# Nanobody designs against an HTH arsR-type domain-containing protein from Caldisericota

Target sequence: MKEAKEVFNVLSSELSIRILRLVVGRGEPVCVCEFATALERPSYEISKSLKQLRKISFLCSKRRGKYNYYSVQKINDAAKAVVFDVVAKLKDEIFKEDLNRFVKEVCSVKKR

Starting nanobody, numbered sequentially along the chain: EVQLVESGGGLVQAGGSLRLSCVASGIDVSTSALAWYRQPPGNERDWVATILLDLINYADSVKGRFTVSRDNAKNTLYLQMNSLEPEDTATYYCWDVIRNIWGQGTLVTVSS

Structure prediction before any mutation:
Amino acid sequence: MKEAKEVFNVLSSELSIRILRLVVGRGEPVCVCEFATALERPSYEISKSLKQLRKISFLCSKRRGKYNYYSVQKINDAAKAVVFDVVAKLKDEIFKEDLNRFVKEVCSVKKR
Amino acid sequence: EVQLVESGGGLVQAGGSLRLSCVASGIDVSTSALAWYRQPPGNERDWVATILLDLINYADSVKGRFTVSRDNAKNTLYLQMNSLEPEDTATYYCWDVIRNIWGQGTLVTVSS
Repeated sequence: MKEAKEVFNVLSSELSIRILRLVVGRGEPVCVCEFATALERPSYEISKSLKQLRKISFLCSKRRGKYNYYSVQKINDAAKAVVFDVVAKLKDEIFKEDLNRFVKEVCSVKKR
Repeated sequence: EVQLVESGGGLVQAGGSLRLSCVASGIDVSTSALAWYRQPPGNERDWVATILLDLINYADSVKGRFTVSRDNAKNTLYLQMNSLEPEDTATYYCWDVIRNIWGQGTLVTVSS
């Protein structure tokens, strides 16, 4: 029960949902600065949400130079995979707007 | 169990066109996050395009030349590749983004 509670707590956040939809829609790993630009949210909020999404095993990160890049983690838990599928099926104009605002390589412009 | 099977690869001259197919089972192509990747000989896999619902996103290197589409009745994802160049030579893969499941790939060779 604790793991399921944690998943739904994380996914009650609009920011967490928008992060997941951006990562899935991009197809390439995304860094904090790229999230911040696309989602129009401060980097510290992005980092906090990313930490929570990693904790529930929806995202993983890999370091590339000075920055961490995030991608979808393989979900071996059948229930978690269904929940992630539901997120991927949500319809909202914000997801298209987020993708449209995305700018590749923002992190290479020397921001933390 | 989810399976993805690519086909349609082959030899084509520069400037030519080719359409790749990815037949899916165990998932619904119309609502799944799916991507095309390619692996040039001796290189890492490169992202080509991602489709999720009505949202399609392309790598800059293929934008305007490649088109993703699907046939929901056949549960099939397509990659139409036009104006092919020798640097498009690669093994092309279909990928289920959320489940991290890859097809076996189909080889495309573009001769000059």

All structures and effects described here are computed predictions, not measurements.

## Design 1: T to I at position 31, A to G at 33, N to A at 57

Q: Are these changes to the starting binder predicted to let it engage the target more strongly?

A: No, much less strongly. Originally, T31 in CDR1 rests against target K89, while A33 grazes target V24 and N57 in CDR2 grazes target G25 and R26. The variant has no reliable pose, and no single change can be blamed. The starting design remains the current lead.

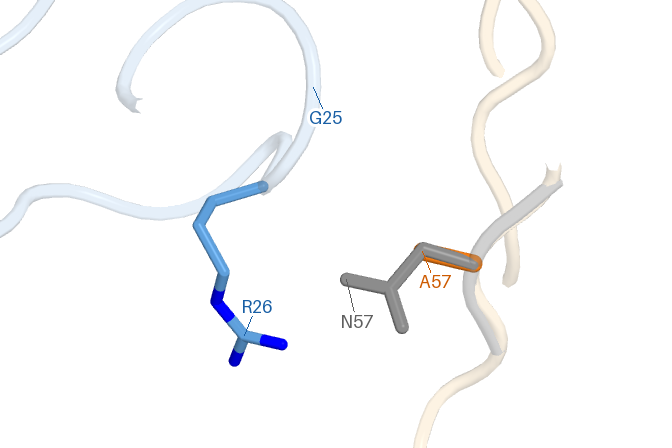
N to A at position 57, overlaid on the earlier pose near target G25 and R26, with the old side chain gray, the new one orange and target residues blue. Each close-up shows one of several predicted models, with close polar atoms joined by dashes; the text follows the consensus of the predictions, so the two can differ.

## Design 2: T to F at position 50, L to E at 53, L to S at 55

Q: Were the binder to carry these changes, how would it be expected to fare against the current lead?

A: Likely far worse. In the lead's CDR2, T50 touches target G25, L53 meets target K89, and L55 lies against target F95, K96 and L99. Adding a bulky ring while making two leucines polar may disrupt this surface, but no dependable pose emerges to show how.

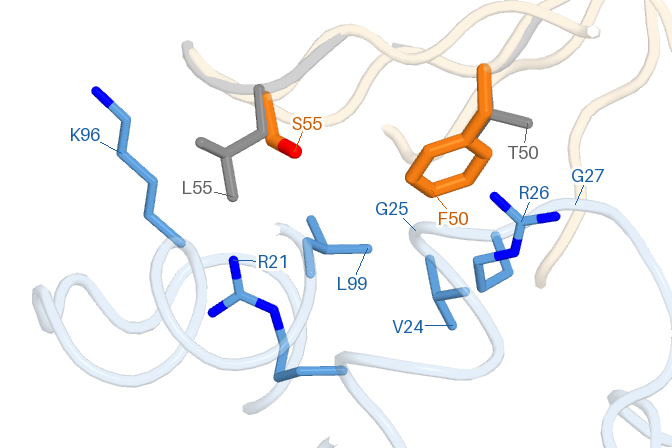
T to F at position 50 and L to S at 55, overlaid on the earlier pose near target G25, K96 and L99.

## Design 3: V to P at position 97

Q: Does proline here improve predicted recognition of the target?

A: No, recognition worsens sharply. V97 in CDR3 sits against target V24, a hydrophobic pairing. The variant's placement is uncertain; proline may distort the loop by restricting its backbone and removing a hydrogen-bond donor.

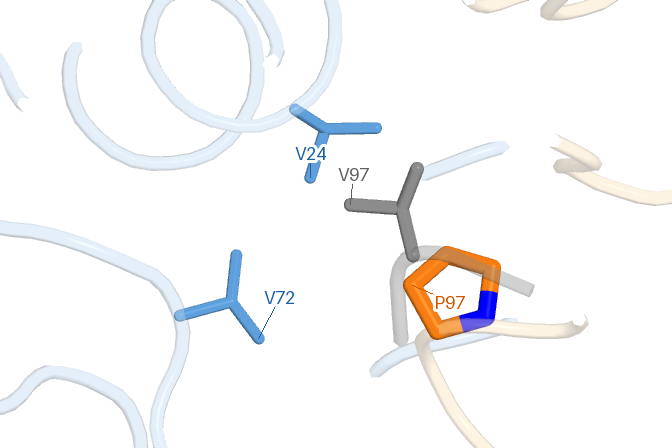
V to P at position 97, with target V24 and V72.

## Design 4: L to M at position 53, L to N at 55, R to K at 99

Q: Would these changes be expected to compromise the binder's hold?

A: Yes, likely severely. They alter both CDR2 leucines, which meet target K89 and the F95, K96 and L99 patch, along with the CDR3 salt bridge to target D85. Lysine keeps the positive charge, but without a trustworthy pose the cause stays unclear.

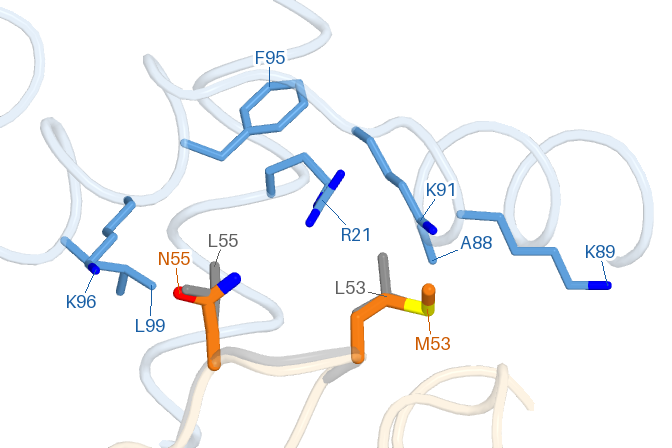
L to M at position 53 and L to N at 55, overlaid on the earlier pose near target K89, F95 and L99.

## Design 5: R to H at position 99

Q: Will histidine let the binder engage the target more strongly in the prediction?

A: No, less strongly. Binder R99 forms a salt bridge with target D85. Histidine is shorter and mostly uncharged, so it is probably a poor substitute, though the variant cannot be placed with confidence.

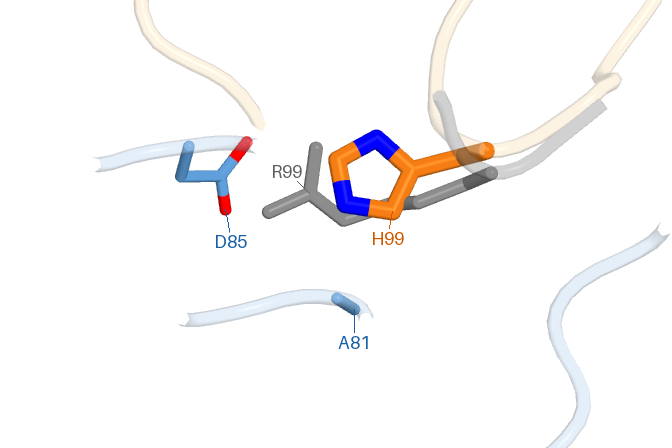
R to H at position 99, with target A81 and D85.

## Design 6: L to I at position 52

Q: With isoleucine here, how is the binder predicted to compare with the current lead?

A: Likely far worse. L52 in CDR2 nestles against target R21, V24 and A88, and the variant finds no convincing pose. Isoleucine is just as large but branches nearer the backbone, suggesting that shape matters here.

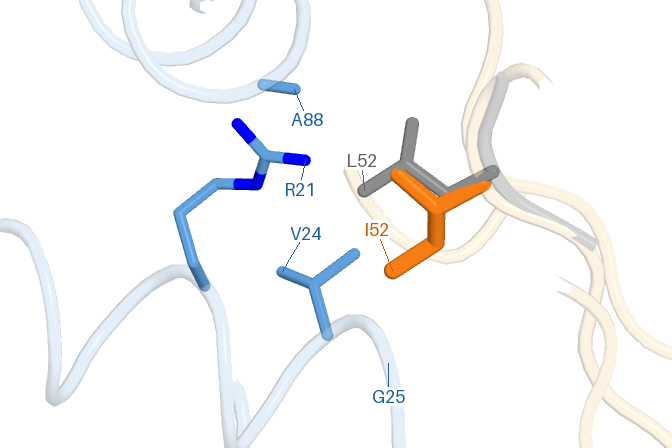
L to I at position 52, overlaid on the earlier pose near target R21, V24 and A88.

## Design 7: A to Q at position 33, L to R at 55, N to S at 100

Q: Do these changes confer better predicted recognition?

A: No, recognition worsens greatly. Glutamine adds bulk near target V24, arginine brings positive charge toward target K96, and serine shortens the CDR3 residue that touches target K74. Any of these could hurt, and there is no reliable pose to distinguish them.

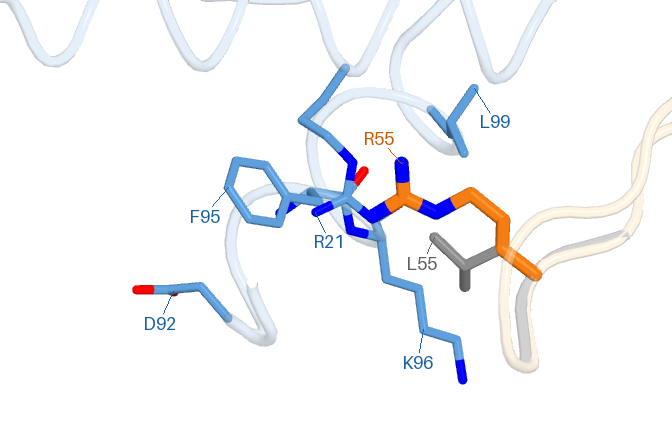
L to R at position 55, overlaid on the earlier pose near target F95, K96 and L99.

## Design 8: A to S at position 33, R to K at 99, N to Q at 100

Q: Is this combination likely to compromise the modelled hold?

A: Unlikely; the hold would probably tighten. Where alanine only grazed target V24, S33 packs against it and hydrogen-bonds to its backbone. K99 preserves the salt bridge with target D85, and the longer Q100 reaches target V72 as well as K74. Binder T50 also gains a hydrogen bond to the backbone of target R26, while binder W47 loses contact with target G27. The credit cannot be divided, and all three changes carry forward in the new lead.

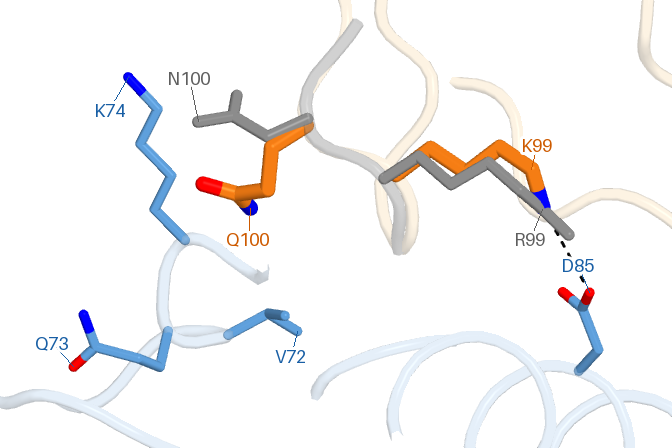
R to K at position 99 and N to Q at 100, with target V72, K74 and D85.

## Design 9: L to G at position 55

Q: Is glycine predicted to let the binder engage the target more strongly?

A: Yes, much more strongly. L55 lay against target K96 and L99, whereas G55 makes no lasting contact. Elsewhere, the binder's framework residues Y37 and W47 gain packing on target G27, and its L52 on target V24. The binder also loses T31's contact with target K89 and the hydrogen bonds from S33 and W47 to the target backbone.

These exchanges do not clearly explain the gain. Glycine may allow a CDR2 turn that other residues strain, which would also fit the poor designs containing serine, asparagine or arginine here. This becomes the current lead.

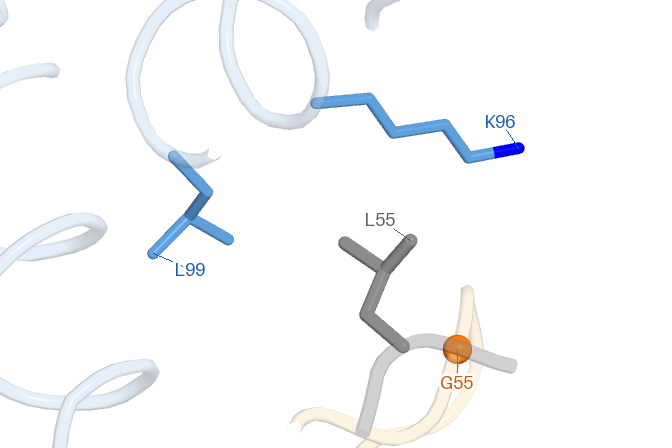
L to G at position 55, with target K96 and L99.

## Design 10: L to W at position 53

Q: Were the binder to carry tryptophan here, how would its predicted binding compare?

A: Likely worse than the current lead. L53 packs against target K89, and W53 reaches target K91 too. The extra contact does not explain the decline, though the large ring may fit awkwardly.

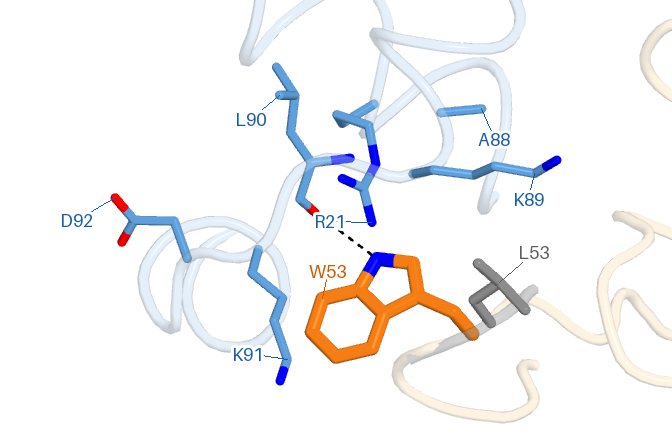
L to W at position 53, with target K89 and K91.

## Design 11: L to E at position 52

Q: Does glutamate improve modelled recognition?

A: No, recognition worsens. E52 keeps leucine's contact with target V24, adds target G25 and forms a salt bridge with target R21. Placing a charge against hydrophobic V24 may cost more than the bridge returns, especially as binder D54 already pairs with R21.

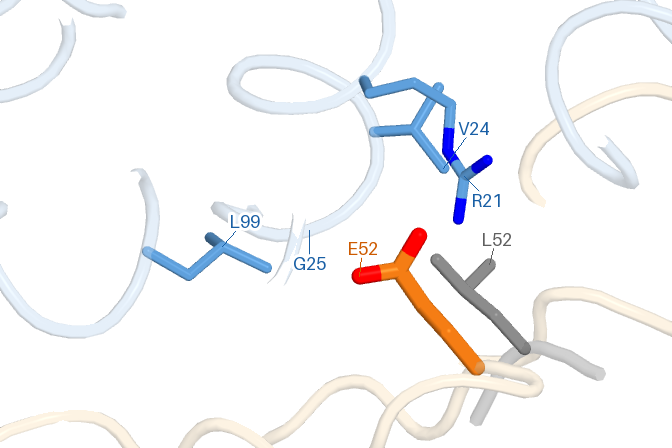
L to E at position 52, with target R21, V24 and G25.

## Design 12: T to V at position 31, L to M at 52, N to D at 57

Q: Would these changes weaken the predicted hold?

A: Yes, they likely would. V31 packs on target K89, which threonine only brushed. M52 extends beyond target V24 to R21 and A88, and D57 makes a new salt bridge with target R26. The added contacts leave the decline unexplained, and it cannot be assigned to one change.

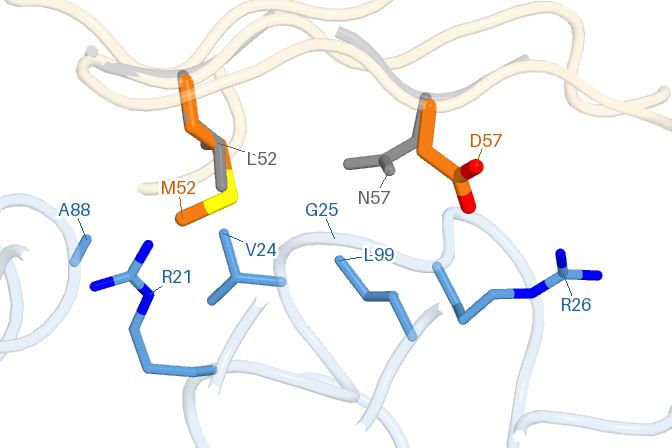
L to M at position 52 and N to D at 57, with target R21, V24, R26 and A88.

## Design 13: V to I at position 29

Q: Will isoleucine here strengthen predicted engagement?

A: No, the binder engages about as strongly. Neither side chain at this CDR1 position keeps contact with the target, so the extra methyl group probably matters little. The lead keeps V29.

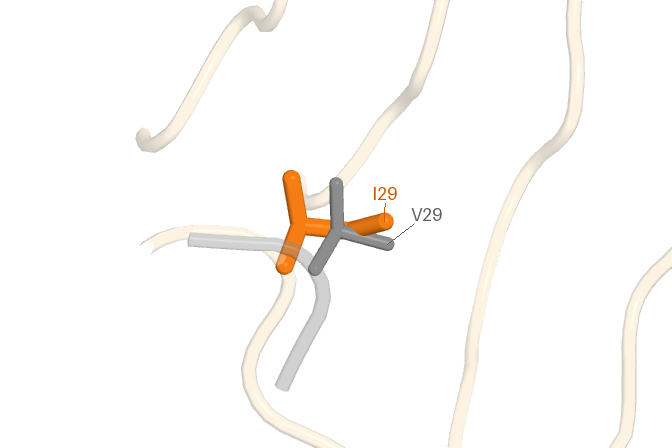
V to I at position 29, with no target residue close enough to draw.

## Design 14: D to N at position 54, N to D at 57, Q to I at 100

Q: How would a binder with these changes be expected to fare against the current lead?

A: Likely far worse. N54 lacks the charge that pairs D54 with target R21, and D57 adds a charge near target R26. In the lead, Q100 hydrogen-bonds to the backbone of target V72, Q73 and K74, which isoleucine's side chain cannot do. Losing two polar anchors is a plausible cause, but the pose is too uncertain to confirm it.

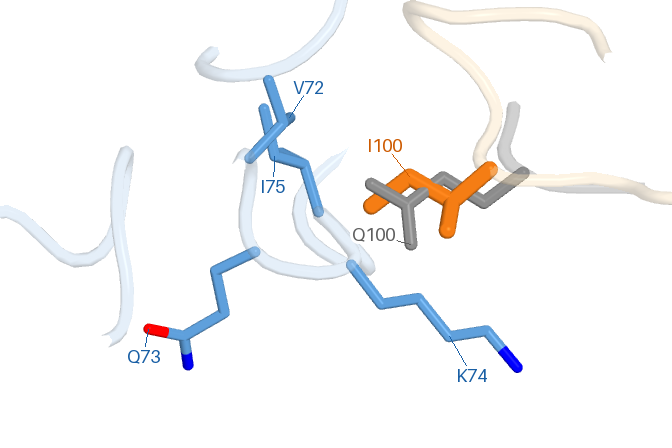
Q to I at position 100, with target V72, Q73 and K74.

## Design 15: L to K at position 53, G to Y at 55, I to T at 56

Q: Do these CDR2 changes improve predicted recognition?

A: No, recognition worsens considerably. K53 loses leucine's contact with target K89, perhaps because like charges repel. Y55 gains contact with target L99 but gives up glycine's flexibility. Position 56 has no steady target contact before or after. The individual effects cannot be separated.

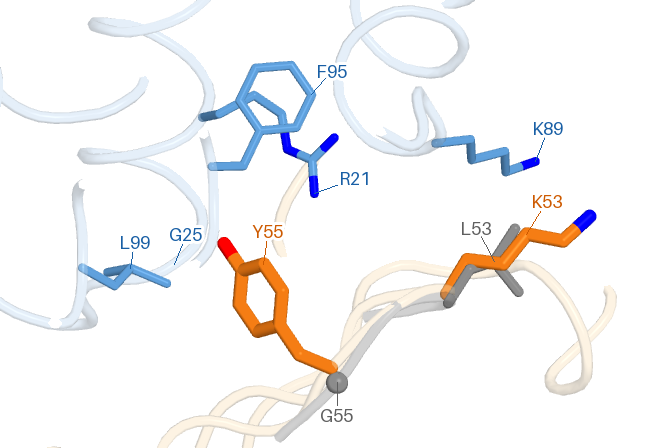
L to K at position 53 and G to Y at 55, with target K89, F95 and L99.

## Design 16: Q to E at position 100

Q: Would glutamate be expected to compromise the hold?

A: Yes, it likely would. E100 still rests on target K74 but loses the hydrogen bonds to the backbone of target V72, Q73 and K74. The two side chains are similar in shape, so glutamine's ability to donate hydrogen bonds is probably what matters.

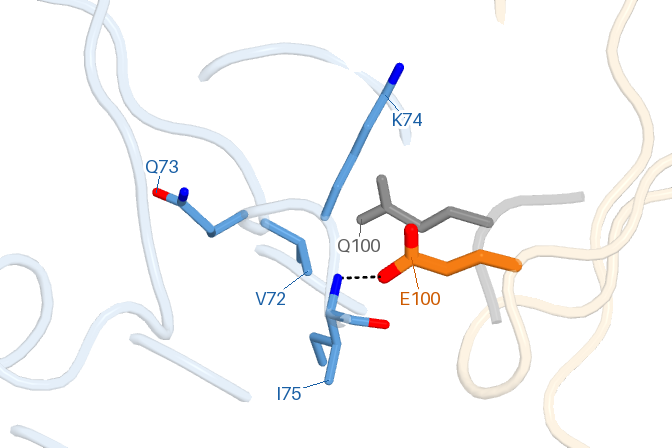
Q to E at position 100, with target V72, Q73 and K74.

## Design 17: N to L at position 57

Q: Is leucine predicted to make the binder engage more strongly?

A: No, less strongly. L57 presses against target G25 and L99, which asparagine only skims, and binder T50 and L52 also gain contact with G25. The contacts offer no clear reason for the loss.

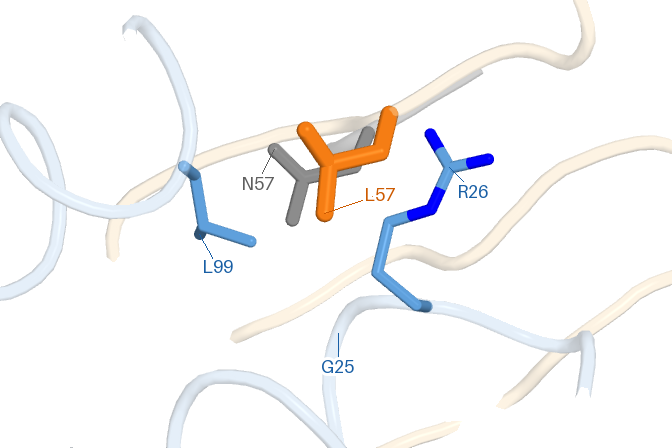
N to L at position 57, with target G25, R26 and L99.

## Design 18: L to Y at position 52

Q: Were the binder to carry tyrosine here, how would it be predicted to fare?

A: Likely far worse than the current lead. Y52 trades target V24 for G25 and L99, and binder Q100 loses its hydrogen bond to the backbone of target Q73. The ring may be too large for leucine's place, shifting the wider interface.

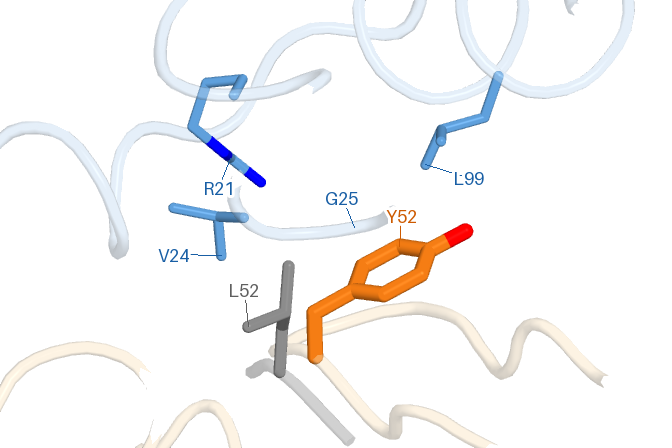
L to Y at position 52, with target V24, G25 and L99.

## Design 19: S to A at position 32, G to Y at 55, I to T at 56

Q: Do these changes confer improved recognition in the prediction?

A: No, recognition worsens markedly. Positions 32 in CDR1 and 56 in CDR2 have no steady target contact either way. Y55 gains packing on target K96 and L99, while binder D54 loses its salt bridge with target R21 and binder Y37 its packing on target G27. Tyrosine may reshape CDR2, but here, as in design 15, it arrives with T56, so its role is not isolated.

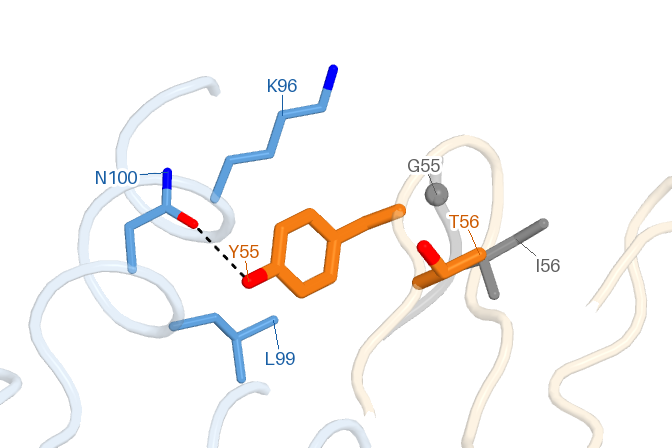
G to Y at position 55 and I to T at 56, with target K96, L99 and N100.

## The overall best design

Design 9 is the best, with a confident modelled interface and far better predicted binding than the start. It carries A to S at position 33, L to G at 55, R to K at 99 and N to Q at 100.

Final sequence: EVQLVESGGGLVQAGGSLRLSCVASGIDVSTSSLAWYRQPPGNERDWVATILLDGINYADSVKGRFTVSRDNAKNTLYLQMNSLEPEDTATYYCWDVIKQIWGQGTLVTVSS

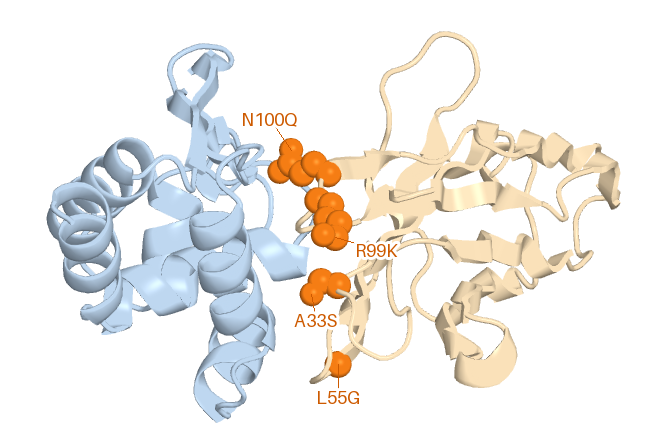
The final complex, with the target pale blue, the binder pale orange and side chains that differ from the start as orange spheres.

## What this target wants from a binder

The predictions favor aromatic framework residues around the target's G27 loop: Y37 hydrogen-bonds to its backbone, and W47 covers target R26, G27 and E28. Neither is varied here. In CDR2, they favor leucine at 52 against target V24, leucine at 53 against target K89, an acidic D54 facing target R21, and glycine at 55. In CDR3, I98 packs against target D85, and position 100 appears to need a hydrogen-bond donor such as glutamine for the backbone of target V72 to K74. The favored design also has a small serine at 33 and a positive lysine at 99, though neither is tested alone.

The predictions argue against proline at 97, histidine at 99, glutamate at 100, tryptophan at 53, leucine at 57 and every tested replacement for L52. Added contacts alone are a poor guide, since several designs gain them and fare worse, while removing the side chain at 55 brings a large predicted improvement.